The binder covers a mostly helical surface of a MarR family transcriptional regulator from Hyphomonadaceae, where hydrophobic patches lie among polar and charged side chains. All structures and binding outcomes here are computed, not measured.

Target: MTKIEQTNGAVITDLMLETFRLNGALLEAGDQLVKDLGLTSARWQVLGAIMLEGSPQTVAQIARRMGLSRQAVQRVVHDLTAQGLVEPSGNPDHKRAPLITLTPEGEAAYGDAIKRQDDWASELAGKIDGEQARAALDTLKALSALCGATRRPALPQKAKGGAQ

Starting binder: MLSLLEAMVPFARQLIEAGRIDRAKEATEILRDQIKYDEKEFGPEFVKNFKKILKEYEKEIKELEKLRN

Computed backbone of the complex, before any changes:
Amino acid sequence: MTKIEQTNGAVITDLMLETFRLNGALLEAGDQLVKDLGLTSARWQVLGAIMLEGSPQTVAQIARRMGLSRQAVQRVVHDLTAQGLVEPSGNPDHKRAPLITLTPEGEAAYGDAIKRQDDWASELAGKIDGEQARAALDTLKALSALCGATRRPALPQKAKGGAQ
Amino acid sequence: MLSLLEAMVPFARQLIEAGRIDRAKEATEILRDQIKYDEKEFGPEFVKNFKKILKEYEKEIKELEKLRN
């Protein structure tokens, strides 16, 4: 490998590290953005997983879609239920696995969170160069595709049955 | 690799093995912050093994730092 190829590999390594750092920053920013709605970024993501699917789901289905353990999602669903933002309902196919649905209050909180995210994204767009943002997006998409090819699982966009 | 912590662990391992001390320190700092967040959101059992791994990585990094001096 040449020096040029090693230098390019170092830049790719730094991009991967920065992606992990950005994820942490986004979680903290999201926590602040939705705090007075009684949400955190993690709880918001669980609401989103249910909303975007468009149908009631079990905790196991939510966990598969989010790449989290069943126990982790159960804890968040328990907290959301106590807040009145989701509720369990009967599952005619599996009596011991309730379906989880958003309440009207949960739908309203999710909608408020999305509006705040849109407003925040608009503020950020005014502070970041659009051509650089597009280039960064293309690079992240390319890296995601290359990682998928190496692992060879399908990356589902809105899979009900979970990712493989 | 179903969680972010599961992705970060082998990434940090590679940096340690490569002797990339400064990047390995950054990765373990990010890993530590993610463990704190996930523990608060998902509970201590979710992060139990990740805490053990982080402690091992931090020890290995300190040994590498001693050799650098």
């Amino acid at each position: 490998m040449t020096k040029i190829e090693q230098t390019n590999g170092a830049v790719i390594t730094d991009l991967m590290l920065e992606t992990f750092r950005l994820n942490g920053a986004l979680l903290e920013a999201g926590d602040q953005l939705v705090k007075d709605l009684g949400l955190t970024s993690a709880r918001w993501q669980v609401l989103g997983a249910i909303m975007l699917e468009g149908s009631p789901q079990t905790v196991a289905q939510i966990a598969r879609r989010m790449g989290l353990s069943r126990q982790a999602v159960q804890r968040v669903v328990h907290d959301l239920t106590a807040q009145g933002l989701v509720e369990p309902s009967g599952n005619p196919d599996h009596k011991r696995a309730p379906l989880i649905t958003l309440t009207p209050e949960g739908e309203a909180a999710y909608g408020d969170a999305i509006k705040r995210q849109d407003d925040w994204a608009s503020e950020l767009a005014g502070k970041i160069d659009g051509e650089q943002a597009r280039a960064a997006l293309d690079t992240l998409k390319a890296l995601s595709a290359l990682c998928g090819a190496t692992r060879r699982p399908a990356l589902p966009q809105k899979a009900k049955g979970g990712a493989q | 690799m179903l969680s972010l912590l599961e992705a970060m662990v082998p990434f940090a391992r590679q940096l340690i093995e490569a002797g990339r001390i400064d990047r390995a320190k950054e990765a373990t700092e990010i890993l530590r912050d993610q463990i704190k967040y996930d523990e608060k959101e998902f509970g201590p059992e979710f992060v139990k093994n990740f805490k053990k791994i982080l402690k091992e990585y931090e020890k290995e990094i300190k040994e590498l730092e001693k050799l650098r001096n």

Each variant mutates the template, meaning the best design so far, initially this three-helix starting binder.

## Variant 1

Q: True or false: M1L+I30F and the template are predicted to bind about equally?

A: True, so the template stays. Phenylalanine in helix 2 covers the same target residues as isoleucine: L17, F20 and R21. The terminal leucine only grazes target M66 and G67.

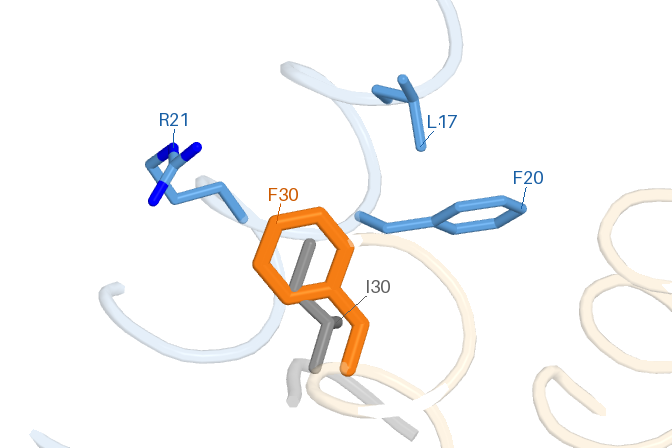
I30F is shown with the old side chain gray, the new orange, and target L17, F20 and R21 blue. Each close-up shows one of several predicted models, with close polar atoms joined by dashes; the text counts only contacts that most of the models share.

## Variant 2

Q: Assume L4I+E26V is introduced. Is binding predicted to drop?

A: No, it should stay level, and neither mutation is kept. I4 preserves helix 1's contacts with target F20 and N23. V26 still touches target L17 but loses the salt bridge to R21.

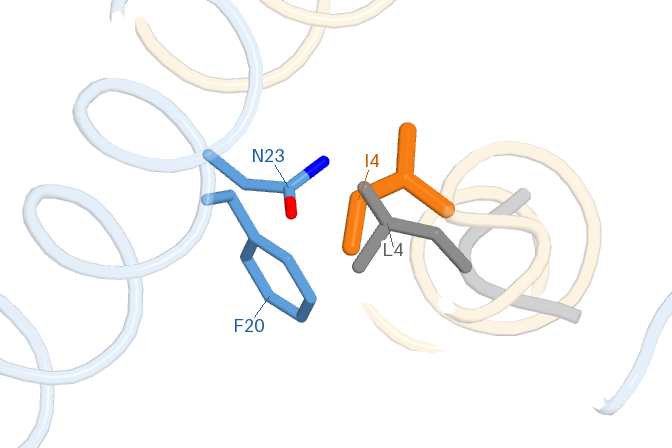
L4I lies beside target F20 and N23.

## Variant 3

Q: What happens to predicted binding with M8R?

A: It decreases, so methionine stays. Both side chains rest on target F20, and arginine adds hydrogen bonds to that residue's backbone and N23. Placing a charge against this hydrophobic patch may cost more than they return.

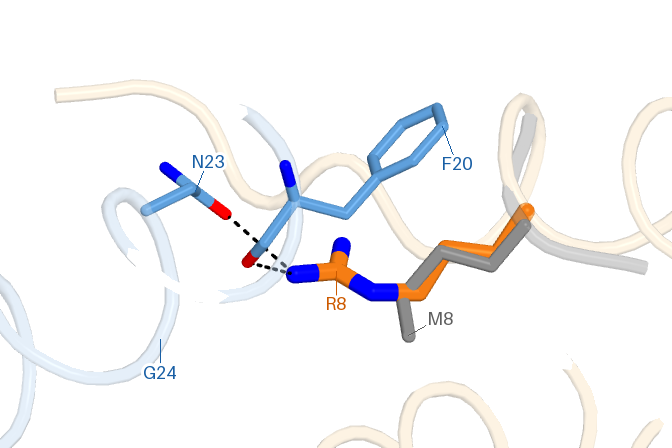
M8R faces target F20, N23 and G24.

## Variant 4

Q: If the binder carried L67A, would modelled binding strengthen?

A: No, it would stay about the same. Neither side chain at this helix 3 position steadily contacts the target, and the template stands.

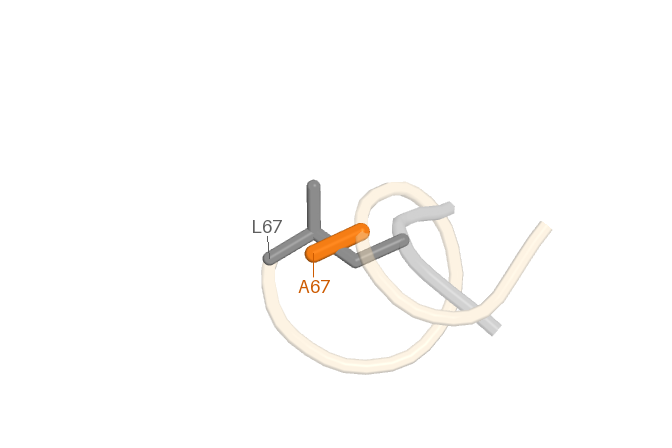
L67A appears in overlaid binders, with no target residue nearby.

## Variant 5

Q: Might A27Y+K40W be expected to bind more poorly?

A: Yes, far poorer binding is expected, and both are dropped. In helix 2, A27 originally grazes target L17, and K40 target R75. The variant cannot be placed reliably, so crowding by either large ring is only a guess.

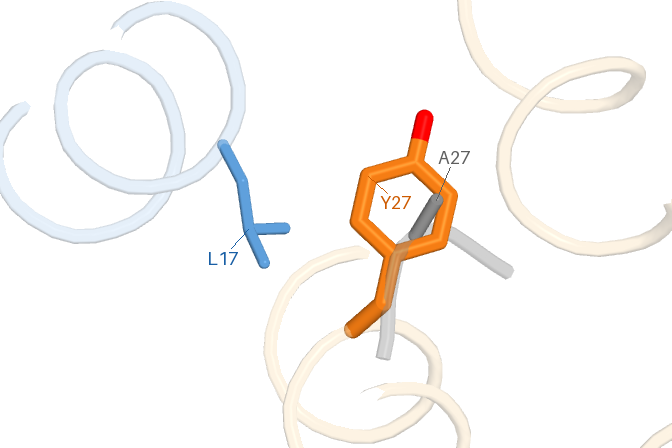
A27Y is drawn with target L17.

## Variant 6

Q: I need a binder at least as good as the template. Does E26A+E41L qualify?

A: No, it is predicted to fall far short. Removing these carboxylates rules out the salt bridge to target R21 and hydrogen bond to target T40. No reliable pose emerges, and neither mutation can be blamed alone.

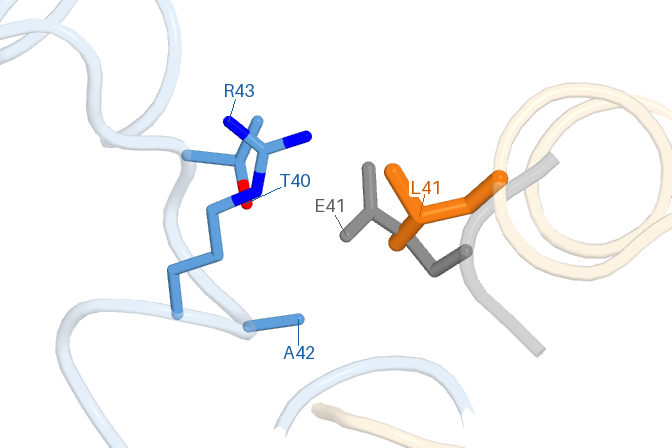
E41L is drawn with target T40, A42 and R43.

## Variant 7

Q: True or false: M1Q leaves predicted binding about equal?

A: False; it should bind better, and becomes the template. Where methionine has no stable contact, glutamine leans on target M66 and forms a backbone-to-backbone hydrogen bond with G67, possibly securing the binder's terminus. Binder F46 also gains target L68.

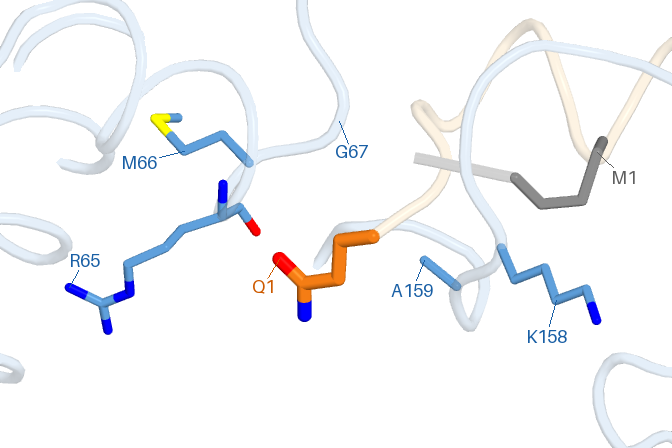
M1Q appears in overlaid binders near target R65, M66 and G67.

## Variant 8

Q: Assume E26L+R68E is introduced. Is binding predicted to drop?

A: Yes, so both are discarded. L26 only brushes target L17 and R21, losing the salt bridge. That is an incomplete explanation, since L4I+E26V tolerates the same loss. Binder position 68 lacks steady target contacts, though reversing its charge could matter indirectly.

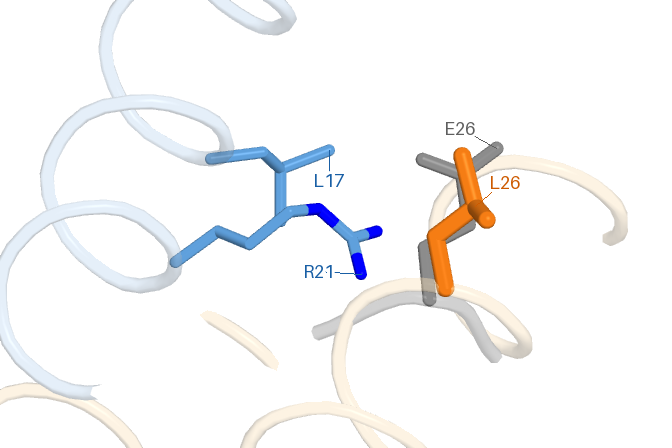
E26L lies near target L17 and R21.

## Variant 9

Q: What happens to predicted binding with E41I?

A: It decreases sharply, so glutamate stays. Isoleucine touches target T40 but cannot hydrogen-bond to it, and loses target A42. Binder Y37 also loses its bond to that alanine's backbone, suggesting that glutamate supports a small polar network.

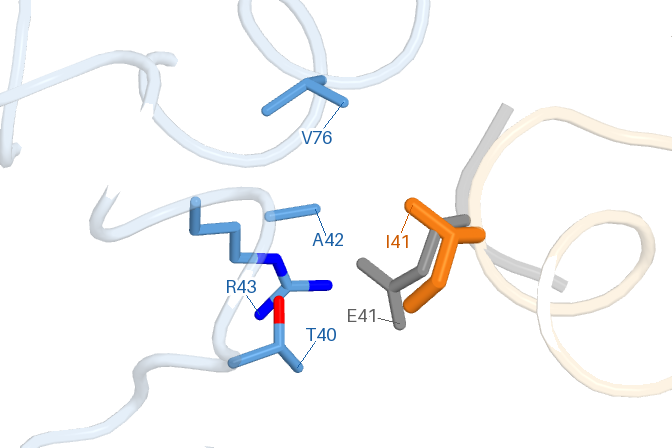
E41I faces target T40, A42, R43 and V76.

## Variant 10

Q: If the binder carried Y37R, would modelled binding strengthen?

A: No, it would weaken greatly, so tyrosine stays. From helix 2, it lies against target L27, D31 and A42, hydrogen-bonding to D31 and the A42 backbone. Arginine retains L27 and pairs with target E28, apparently a poor exchange for the ring and hydroxyl.

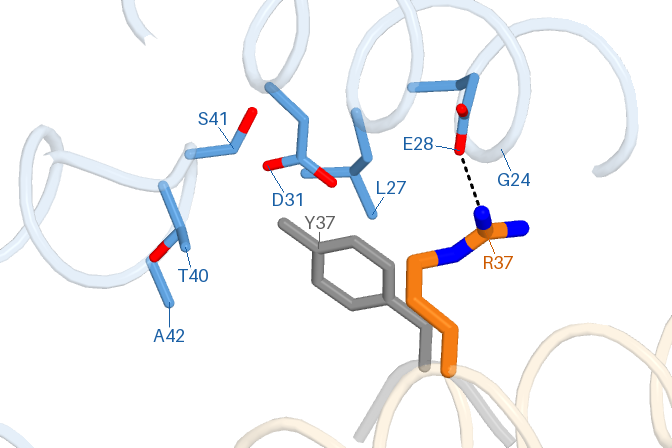
Y37R sits among target L27, E28, D31 and A42.

## Variant 11

Q: Might A27M be expected to bind more poorly?

A: No; it should bind better, and joins the template. Alanine only skims target L17, whereas methionine reaches target F20, probably filling hydrophobic space with its flexible chain. This comes despite a lost hydrogen bond between binder R20 and target T13.

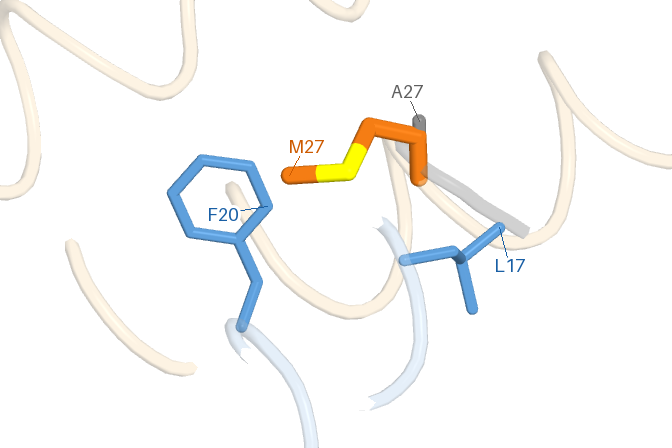
A27M lies beside target L17 and F20.

## Variant 12

Q: I need to at least equal the template. Does L2F clear that bar?

A: Yes, it is predicted to match the template, without replacing it. This loop position trades glancing contacts with target M66 and G67 for equally faint ones with G67 and R151.

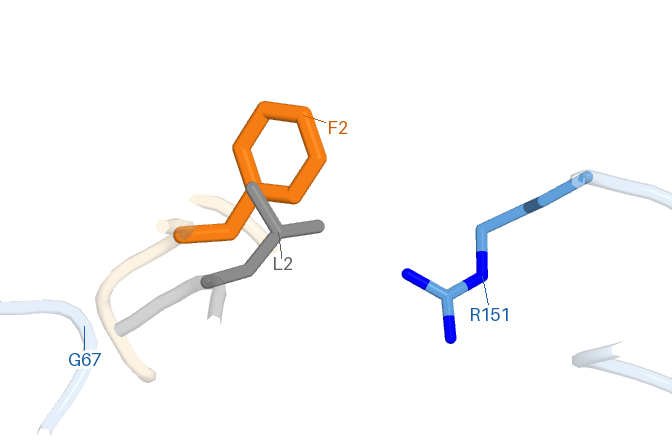
L2F is drawn with target G67 and R151.

## Variant 13

Q: True or false: K40R+F46Y and the template are predicted to bind about equally?

A: False; the variant should bind better, and both mutations carry forward. Lysine scarcely reaches target R75, while arginine forms a salt bridge with target D31. In helix 3, Y46 keeps target L68 and A72 and adds polar S69. Either change could be responsible.

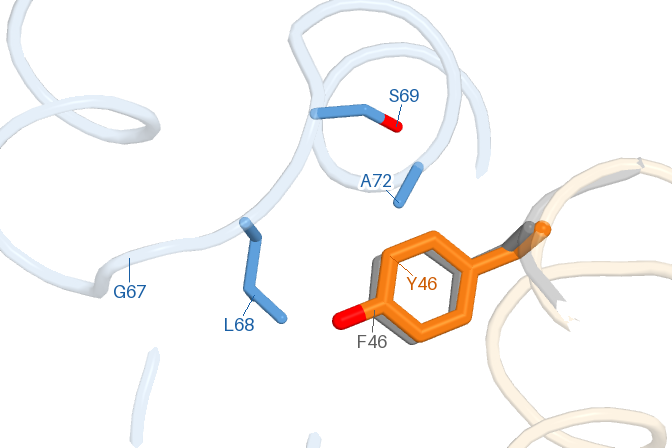
F46Y faces target G67, L68, S69 and A72.

## Variant 14

Q: Assume F11L is introduced. Is binding predicted to drop?

A: No, it should stay level, and F11 remains. Leucine loses target T13 but still covers M16, L17 and F20, so this helix 1 position appears not to need a ring.

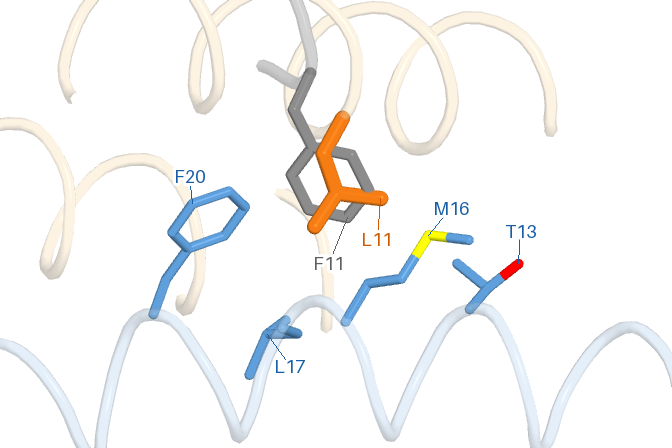
F11L sits among target T13, M16, L17 and F20.

## Variant 15

Q: What happens to predicted binding with L4I+F42Y?

A: It increases, and both enter the template. I4 still meets target F20 and N23, while Y42, ending helix 2, still meets target A42, L68, A72 and V76. These unchanged contacts do not explain the gain.

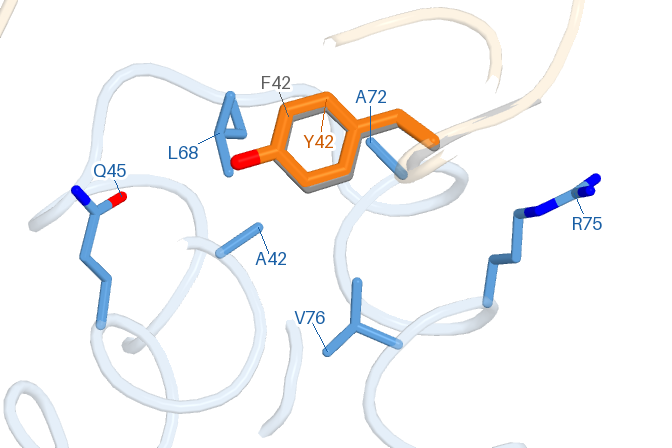
F42Y faces target A42, L68, A72 and V76.

## Variant 16

Q: If the binder carried E41T+G43W, would modelled binding strengthen?

A: No, it would weaken greatly, and the template stands. The loop tryptophan reaches target Q71 and A72, but the shorter threonine loses the hydrogen bond to target T40. E41I suggests that losing glutamate matters, though replacing flexible glycine may also hurt.

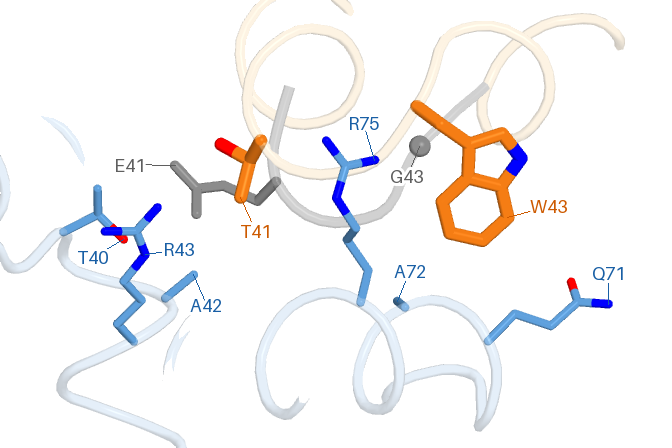
E41T+G43W is drawn with target T40, A42, Q71, A72 and R75.

## Variant 17

Q: Might Q1M+Y42F be expected to bind more poorly?

A: No; predicted binding is similar, and the template stays. Q1 now rests on target R65, whereas methionine meets target M66 and G67. F42 keeps tyrosine's partners, so the hydroxyl appears dispensable here.

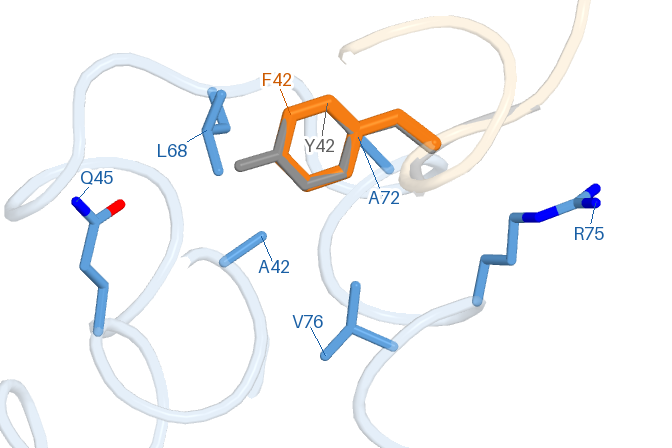
Y42F faces target A42, L68, A72 and V76.

## What the target favors

The best design is variant 15, carrying M1Q+L4I+A27M+K40R+F42Y+F46Y. It is predicted to bind far better than the start, with a confidently modelled interface.

Final binder: QLSILEAMVPFARQLIEAGRIDRAKEMTEILRDQIKYDEREYGPEYVKNFKKILKEYEKEIKELEKLRN

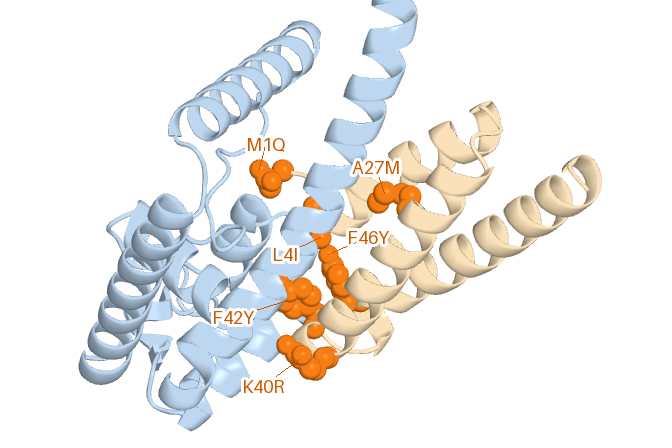
The final complex shows the target pale blue, the binder pale orange and mutated side chains as orange spheres.

The predictions favor hydrophobic cover over the target's L17 and F20 patch, supplied by binder positions 4, 7, 8, 11, 27 and 30. Methionine improves on alanine at 27, while 4, 11 and 30 tolerate the hydrophobic swaps tried. Aromatic side chains at binder 42 and 46 cover a second patch around target L68 and A72.

Between these patches, the predictions strongly favor binder Y37 and E41, hydrogen-bonded to target D31 and T40 respectively. Binder R23, E26 and R40 form salt bridges with target D14, R21 and D31, though no variant isolates their value. Glutamine at binder position 1 helps initially but later seems replaceable.

The predictions argue against arginine at binder 8 or 37 and against replacing E41. Extra contacts elsewhere do not appear to make up for losing the central hydrogen bonds.